A nanobody against a gammaproteobacterial phytanoyl-CoA dioxygenase

Our starting design is a 121-residue nanobody, modelled with its CDR3 reaching into a pocket of phytanoyl-CoA dioxygenase from Gammaproteobacteria. Nothing here is measured: every structure and every effect on binding is a prediction.

Target: MPFEEDGFEILESFISCEEIESIKQELAAMECKGGGIRNADKKLSSVTNLVESEKYLSLASTYLSSKAELVRSIVFVKSIENNWLVTWHQDKTVAVSKEFDIPGWGPWSKKDSVLHVQPPVEVLEQMVTFRVHLDESTEENGCLKVIPYSHREGVMSQESIHSYTKSHSAISCVAPLGSALVMRPHVLHASSRAKSTQPRRVLHIEYSSYQLPGGATWA

Starting nanobody: QVQLVETGGGSVQAGDSLTLSCAASERNWSSNIMGWYRQVPGKEREPVAALFLSPGSTNYADSVEGRFTISRDNAKNTMYLRMSSLKPEDTAVYYCAADQFFYDELIFSYWGQGTQVTVSS

Computed backbone of the complex, before any changes:
């Protein structure tokens, strides 16, 4: 699959027009601070229904070649108030229910009783992200850019990211409304400032097949 | 609850410099992204500058680029906005913003109460 080789792929017609309208209607009814909504699957019934459906769980399980579990979901809203360049990075931390002392896990941090940790790369290799476009994704509205194959480098230091991005070409992930960008968490990605003033809404969903140690759960 | 605290606001003359500081109320709290916003009464809050800790990049609004510098003292876990060559149009309430987690799009979960900067001509 292109996903395994490239670290990403684009699926057109990932969600239906009805699913999009349900999510947009709930978003319009909510106060959105700081550019998005964390824990969207716990706050928006339309998101709960989508991420728990057999259709999307089965699709995630296909990408993972094993039974998928929801890790988290987030709605992002790129607007004039939060229109920043998002520099090259990897999504390399996870939230877990308890701390454990196993080599390769760390550093640990805590926010309001929620533990976060950088796991070994093998955990990231058992995760898949769907970035679902609730609006068309274009270069004019600051679409995501990725560097293909960069997930193969594992988790990279700041210096390695800087060096890698100077010597490798990026691809702009333009996609129609209702498409999803499917990616490994640790594929290098970034976004540019939007040139359009229209908001761009994205539903970010993470799934994993990794079995957490010691009875820990995804938080 | 963690609260961001801005300091360093005040009244100055056009051409002067001023440095704003932003620190978290809790000692062990850290962030991956931090930023400054400003708001003129009757207008919407606008972005001024942002700092990403990994890889340590900075962003500036066009209106302040070359005049303002965002920085961080990692030992003190404190962010700064050094404002030089101040103009009357820089008059605003300045807000610090931060988040502990860095995703593909910026979500700032933590905001300060603001500090007034007034620049007289």
């Amino acid at each position: 699959m292109p996903f395994e080789e490239d670290g990403f792929e684009i699926l057109e017609s990932f969600i239906s027009c009805e699913e999009i309208e349900s999510i947009k209607q709930e978003l319009a009814a909510m106060e959105c601070k700081g550019g998005g909504i964390r824990n969207a699957d716990k706050k928006l019934s339309s998101v709960t229904n989508l991420v728990e459906s057999e259709k999307y769980l089965s699709l995630a399980s296909t990408y993972l070649s094993s039974k998928a579990e929801l890790v988290r979901s987030i709605v992002f809203v790129k607007s004039i108030e939060n229109n920043w360049l998002v520099t090259w990075h990897q999504d390399k931390t996870v939230a877990v229910s308890k701390e454990f002392d196993i080599p390769g896990w760390g550093p640990w941090s805590k926010k309001d009783s929620v533990l976060h940790v950088q796991p070994p790369v093998e955990v990231l290799e058992q995760m898949v992200t769907f970035r679902v476009h609730l609006d068309e994704s274009t270069e004019e509205n600051g679409c995501l850019k990725v560097i293909p194959y960069s997930h193969r480098e594992g988790v990279m230091s700041q210096e390695s990211i800087h060096s890698y991005t100077k010597s490798h070409s990026a691809i702009s992930c333009v996609a129609p409304l209702g498409s999803a960008l499917v990616m490994r968490p640790h594929v290098l990605h970034a976004s540019s400032r939007a040139k359009s003033t229209q908001p761009r809404r994205v539903l970010h969903i993470e799934y994993s097949s990794y079995q957490l140690p010691g009875g820990a759960t995804w938080a | 609850q963690v609260q961001l605290v801005e300091t360093g606001g005040g009244s100055v003359q056009a051409g002067d410099s001023l440095t704003l500081s932003c620190a978290a109320s809790e000692r062990n709290w850290s962030s991956n992204i931090m930023g400054w916003y400003r708001q003129v009464p009757g207008k919407e809050r606008e972005p001024v500058a942002a700092l990403f800790l990994s890889p340590g990049s900075t962003n500036y609004a066009d209106s302040v680029e070359g005049r303002f510098t965002i920085s961080r003292d990692n030992a003190k876990n404190t962010m700064y906005l050094r404002m030089s060559s101040l103009k009357p149009e820089d008059t605003a309430v300045y807000y610090c913003a931060a988040d502990q987690f860095f995703y593909d799009e910026l979500i700032f979960s933590y905001w300060g109460q603001g500090t007034q900067v007034t620049v007289s001509s």

Numbering is sequential along each chain, with no antibody scheme. The binder's framework and CDR2 lie against a target loop running from E81 to T87. In CDR3, F102, Y103 and D104 enter the pocket, while D99 pairs with the target's R38, and E105 with its K78 and R200. Substitutions are always in the binder, and each mutant is compared with the parent, the best design so far.

1. We begin with P55→Y + S57→P + D99→G. In CDR2, P55 rests against the target's T87 and Q158, and S57 grazes T87; in CDR3, D99 forms the salt bridge to R38. The predicted effect is negative. The mutant has no reliable docked position, so lost charge pairing and a distorted CDR2 are only possible explanations.

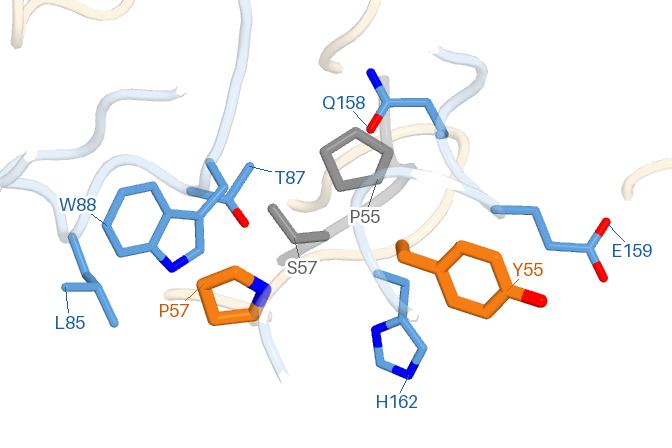
P55→Y and S57→P near the target's T87 and Q158, with old side chains gray, new ones orange and target residues blue. Only one of the repeated predictions is pictured each time, with dashes for its possible hydrogen bonds; the description keeps to bonds found in a majority of the models.

2. Next comes F102→S + L106→A + F108→V, all in CDR3. F102 contacts the target's V86 and H89, L106 its W84, and F108 bonds backbone to backbone with its G34. This is predicted to impair binding. Again the placement is uncertain; shrinking three hydrophobic side chains plausibly removes too much buried surface.

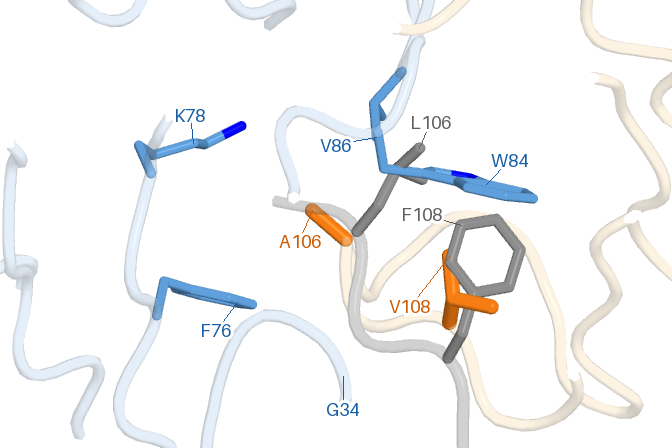
L106→A and F108→V with the target's G34, F76 and W84.

3. Consider P55→D + D104→S. P55 lies against the target's T87 and Q158. D104 bonds to its H89, H189 and R131, but sits close to the like-charged D91. The predicted effect is strongly positive, and this mutant becomes the parent. D55 adds a hydrogen bond to T87, while S104 bonds through its backbone to H89 and S191 and also to the backbone of A190. CDR3 rearranges: F101 takes over V86 and H89, F102 moves to R72, I74 and F76, and Y103 settles beside D91, M183 and H204. A small, neutral residue at 104 probably permits this fit, though D55 may contribute.

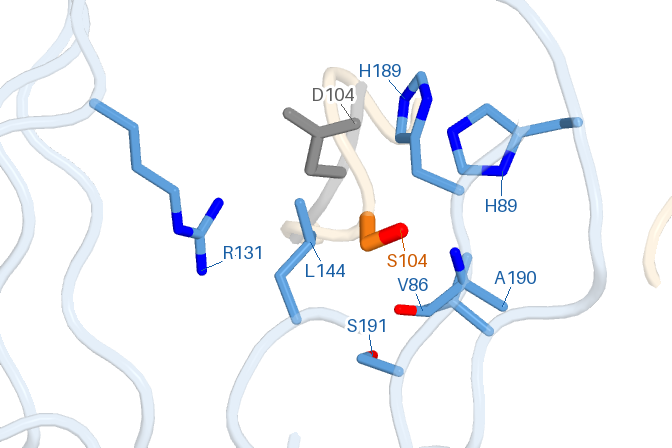
D104→S among the target's H89, R131, A190 and S191.

4. Now take N59→Q + F102→W + S104→H. N59, in CDR2, touches the target's W84 and bonds to the L85 backbone; F102 covers R72, I74 and F76; S104 nestles against A190. Binding is predicted to be greatly impaired. Q59 keeps the old contacts and H104 bonds to R131, H189 and H204, yet W102 and Y103 return toward the starting arrangement. The larger side chains seem to undo the loop's new fit.

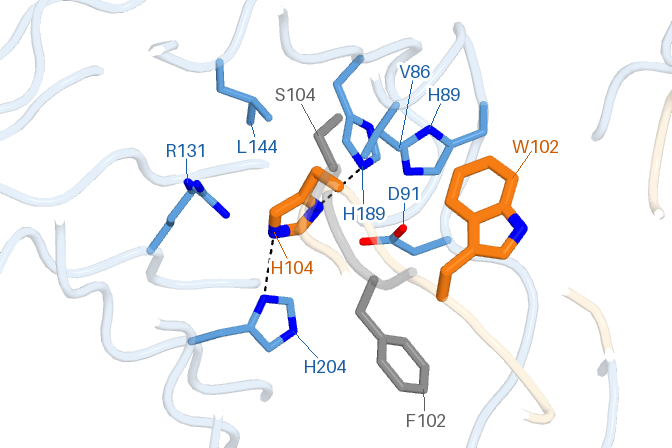
S104→H and F102→W with the target's V86, H89, R131 and H204.

5. In S54→M + F101→I + L106→G, the CDR2 serine only skims the target's T87 and Q158. F101 leans on V86 and H89, and L106 on N82, W84 and V86. The predicted effect is strongly negative, with no dependable pose to inspect. Glycine removes a hydrophobic anchor and loosens the backbone, making it one suspect.

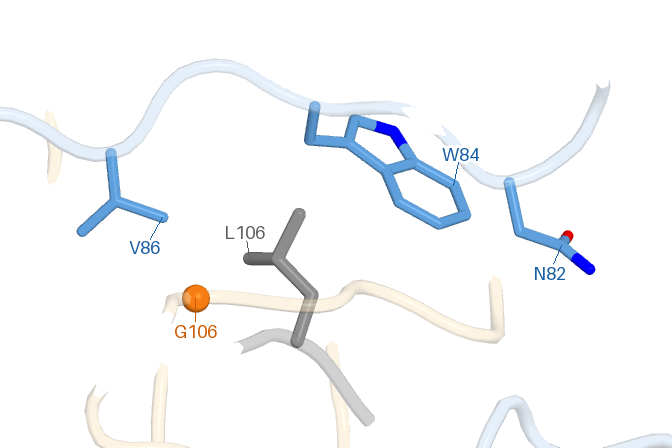
L106→G beside the target's N82, W84 and V86.

6. F52→L + N59→L + F102→L puts leucine at three sites. F52, in CDR2, covers the target's L85 and V86, N59 bonds to the L85 backbone, and F102 lies across R72, I74 and F76. Together they are predicted to impair binding. L52 loses steady contact, L59 cannot make the hydrogen bond, and L102 touches R72 and H204. A weaker CDR2 grip is a likely cause.

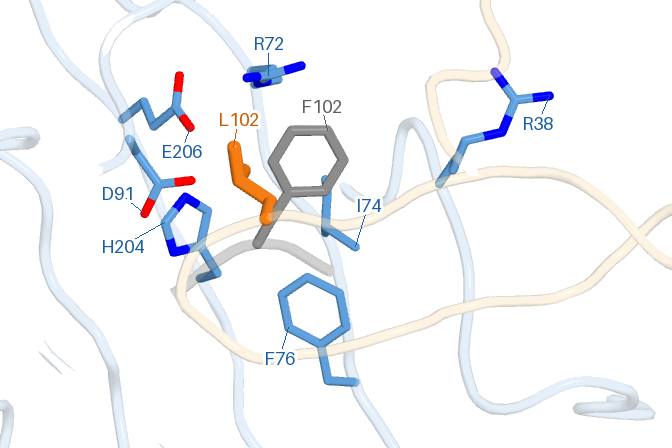
F102→L near the target's R72, F76 and H204.

7. N28→Q + S57→T alters the periphery: N28, in CDR1, brushes the target's S109 and K110, and S57 its T87. The predicted effect is neutral, and we keep the parent. Q28 has no lasting contact, while T57 settles against T87, apparently too small a gain to matter.

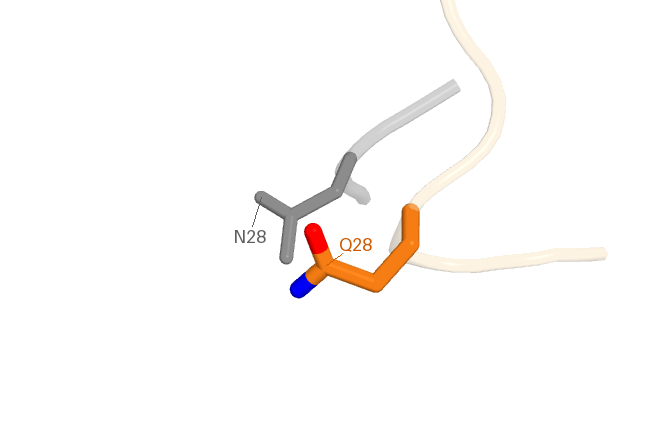
N28→Q, with no target residue near enough to be drawn.

8. Then comes F101→V + Y103→S + S109→A. F101 contacts the target's V86 and H89, and the binder's S109 scarcely reaches R38. Y103 fills the pocket around T129, M183, P185 and H204, bonding to E206 and, through its backbone, to D91 and R131. Predicted binding is essentially unchanged, so the parent stays. V101 retains H89, A109 still skims R38, and S103 keeps the backbone bonds while adding one to H204. This suggests that the backbone's placement at 103 matters more than the ring.

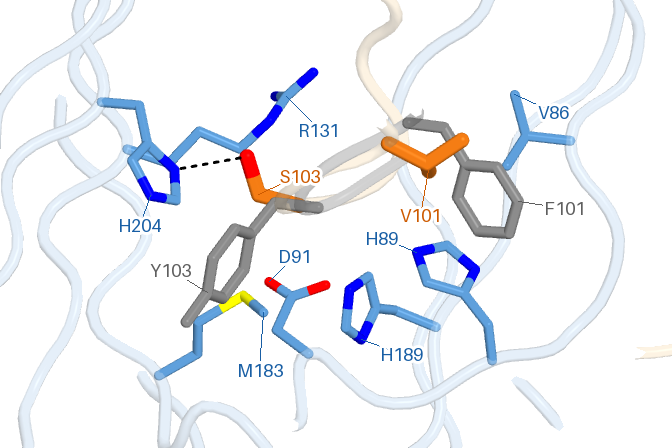
Y103→S and F101→V with the target's H89, D91, R131 and H204.

9. We turn to N28→H + S30→T + L106→F. In CDR1, N28 is marginal and S30 bonds through its backbone to the target's K111; L106 sits against N82, W84 and V86. The predicted effect is negative. Neither new CDR1 residue holds a contact, and the binder's W29 and Q100 lose their contact and hydrogen bond, respectively, with K111. F106 keeps its backbone bond to N82 but no longer fits against that residue. Either disturbance could be responsible.

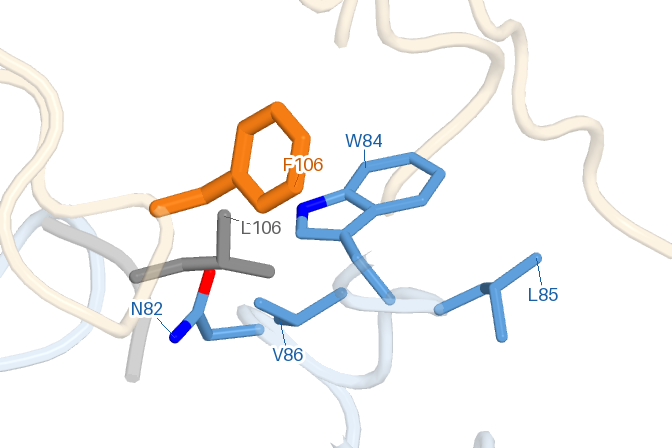
L106→F beside the target's N82, W84 and V86.

10. In M34→V + Q100→D + F102→L, the binder's M34 has no regular target contact, Q100 hydrogen-bonds to the target's K111, and F102 spans R72, I74 and F76. The combination is predicted to improve binding and is carried forward. V34 stays off the interface, L102 retains only F76, and D100 forms salt bridges with R38 and K111. Matching this basic patch with an acid is the likeliest gain, although no mutant isolates it.

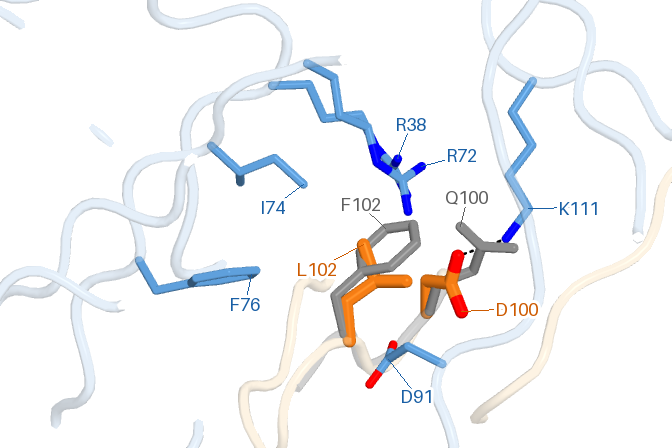
F102→L and Q100→D with the target's R38, F76 and K111.

11. Further along CDR3 is I107→V + F108→L. I107 lies over the target's G36 and R38, while F108 touches N82 and W84 and shares a backbone bond with G34. The predicted effect is negative. V107 contacts F76 instead, and L108 keeps the backbone bond but leaves N82 and W84. The smaller side chains probably cover this surface less well.

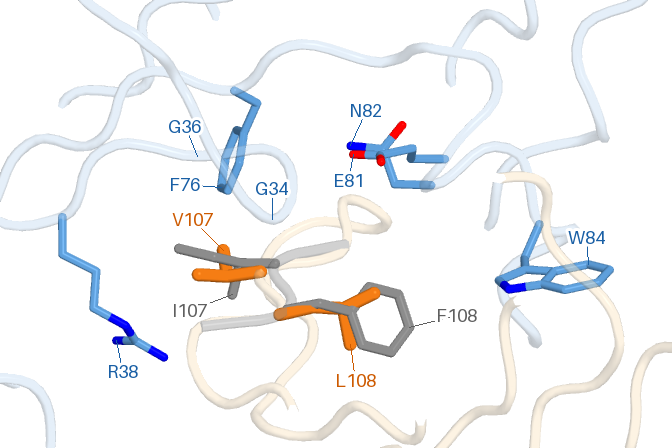
I107→V and F108→L near the target's G34, G36, F76 and W84.

12. Take S104→A + L106→I + S109→A. S104 sits by the target's L144 and bonds to the A190 backbone, L106 contacts N82, W84 and V86, and the binder's S109 grazes R38. The predicted effect is positive, giving us a new parent. A104 gives up the bond to A190 but keeps its backbone bonds to H89 and S191 and adds contact with V86. I106 regains a backbone bond to N82, and A109 remains marginal. Snugger nonpolar packing is a reasonable interpretation.

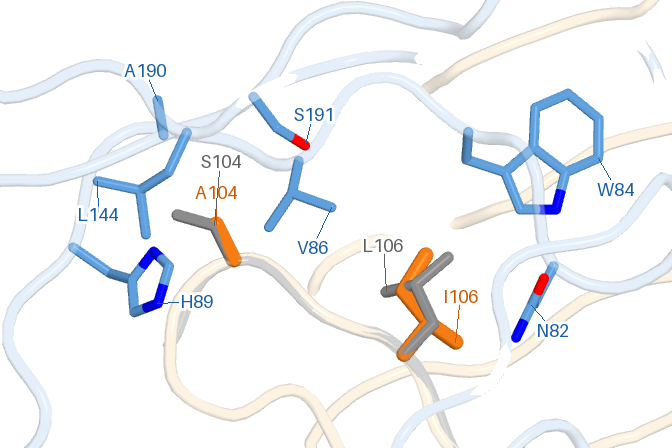
S104→A and L106→I with the target's N82, W84, V86, L144 and A190.

13. Y103→K + Y110→R replaces two CDR3 tyrosines. Y103 occupies the pocket and bonds to the target's E206, whereas Y110 hardly reaches its D112. The mutant is predicted to impair binding severely. K103 keeps the backbone bonds and pairs with D91, but loses P185 and E206; R110 approaches the target's K110 and K111. Burying a charge near R131 may cost more than the salt bridge repays, and R110 faces like charges.

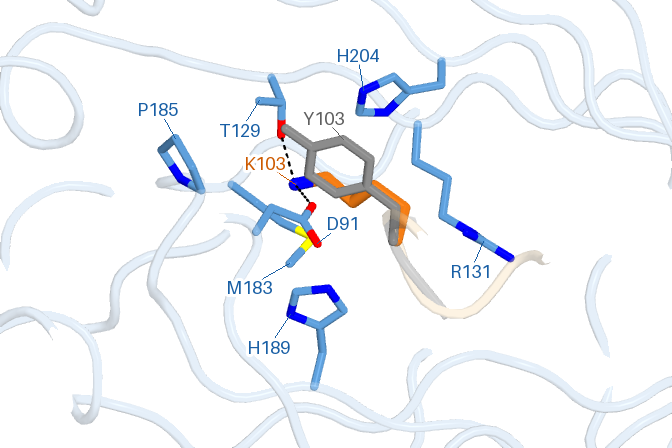
Y103→K among the target's D91, T129, R131 and H204.

14. With I33→V + I107→L, we change a CDR1 residue lacking steady contact and one that covers the target's G36, R38 and F76. Here the predicted effect is negative. V33 stays clear, and L107 actually adds G35 and a backbone bond to R38, so local contacts do not explain it. The framework's Y37 and R45 release the target's E81, hinting at an unfavorable shift of the whole binder.

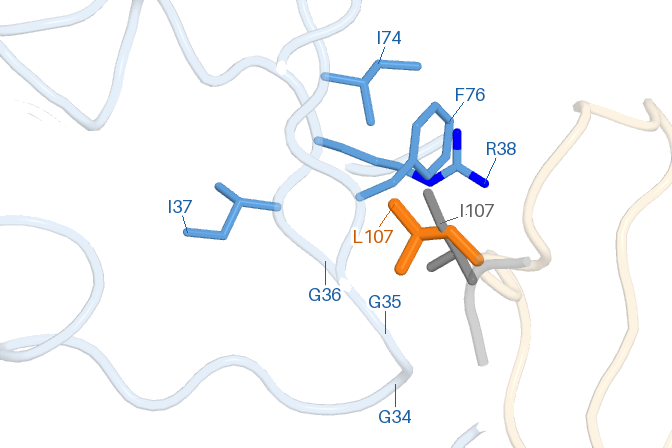
I107→L beside the target's G35, G36, R38 and F76.

15. F101→D + Y103→T + A104→S reworks the loop's tip. F101 rests on the target's V86, T87 and H89, Y103 holds D91 and R131 through its backbone, and A104 fits against V86, L144 and A190. This is predicted to impair binding. D101 moves to T93, T103 touches only F76, and S104 bonds to R131, H189 and S191. The tip appears to have slipped from its seat, and the framework loses its E81 contacts.

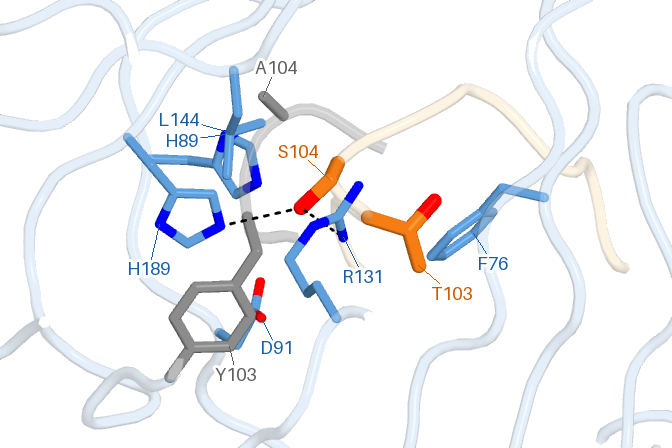
Y103→T and A104→S near the target's F76, D91, R131 and H189, with the old binder superimposed on the new pose.

16. Now S54→G + Y103→I. S54 skims the target's T87 and Q158, while Y103 reaches M183, P185 and E206. For this pair the predicted effect is negative. G54 remains peripheral, and I103 lies against R72, F76, D91 and H204 without the backbone bonds to D91 and R131. Like threonine, isoleucine branches next to the backbone, which may hinder that geometry.

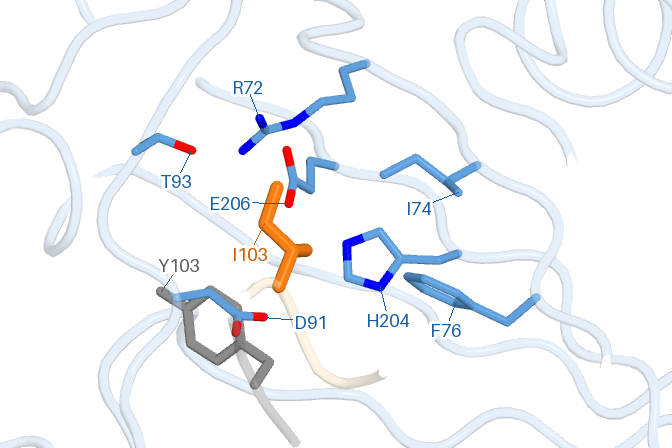
Y103→I near the target's R72, F76, D91 and H204, with the old binder superimposed on the new pose.

17. In L102→Y + Y103→K, L102 contacts the target's F76, and Y103 is bonded to its D91, R131 and E206. Binding is predicted to be much impaired. Y102 swings to V86 and H89. K103 pairs with D91 and E206, but lacks the backbone bonds and approaches the positive R72. A displaced loop and charge repulsion probably outweigh the new salt bridges.

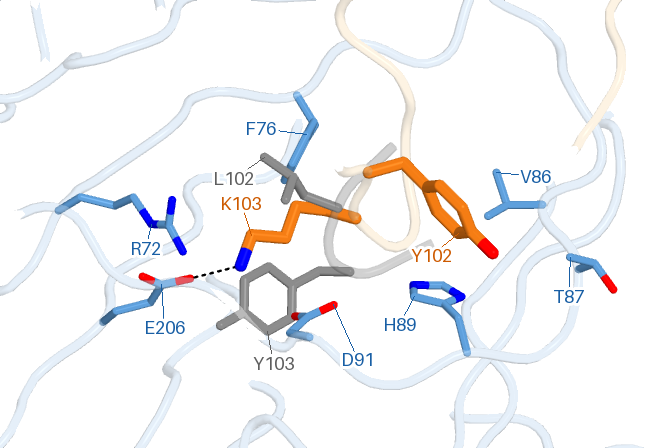
Y103→K and L102→Y with the target's R72, V86, H89, D91 and E206.

The best design overall is mutant 12, which carries M34→V + P55→D + Q100→D + F102→L + D104→A + L106→I + S109→A. Its interface is modelled with confidence, and it is predicted to bind far better than the starting design.

Final nanobody: QVQLVETGGGSVQAGDSLTLSCAASERNWSSNIVGWYRQVPGKEREPVAALFLSDGSTNYADSVEGRFTISRDNAKNTMYLRMSSLKPEDTAVYYCAADDFLYAEIIFAYWGQGTQVTVSS

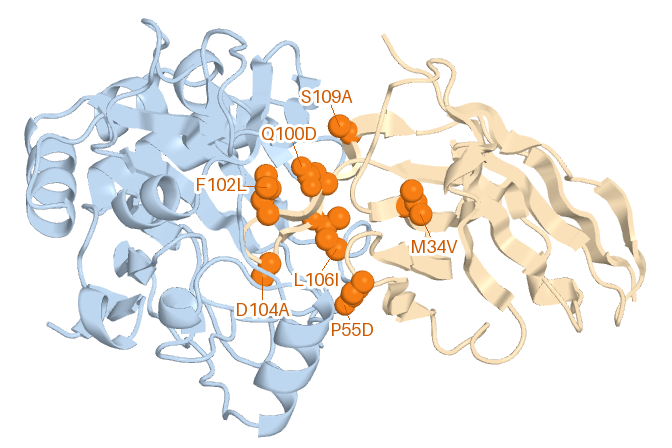
The final complex, with the target pale blue, the binder pale orange and side chains that differ from the start as orange spheres.

So what does this target want? Since substitutions came in groups, each preference is an inference. Above all, the predictions favor a CDR3 tip whose backbone bonds to the target's D91, R131, H89 and S191. That goes with a small, neutral residue at binder position 104 and tyrosine at 103, where serine also appears tolerated. Around the tip, they favor hydrophobic side chains: F101 against the target's V86 and H89, L102 and I107 against its F76, and I106 against its W84, with F108 retained.

The predictions also favor acids facing the target's basic residues, with D99 and D100 toward the R38 and K111 patch and E105 toward R131 and R200. Outside CDR3, they favor keeping the binder's Y37, R45, F52, D55 and N59 along the target's E81 to T87 loop. They disfavor lysine or beta-branched residues at 103, aspartate or histidine at 104, tryptophan or tyrosine at 102, and stripping away the side chain at 106.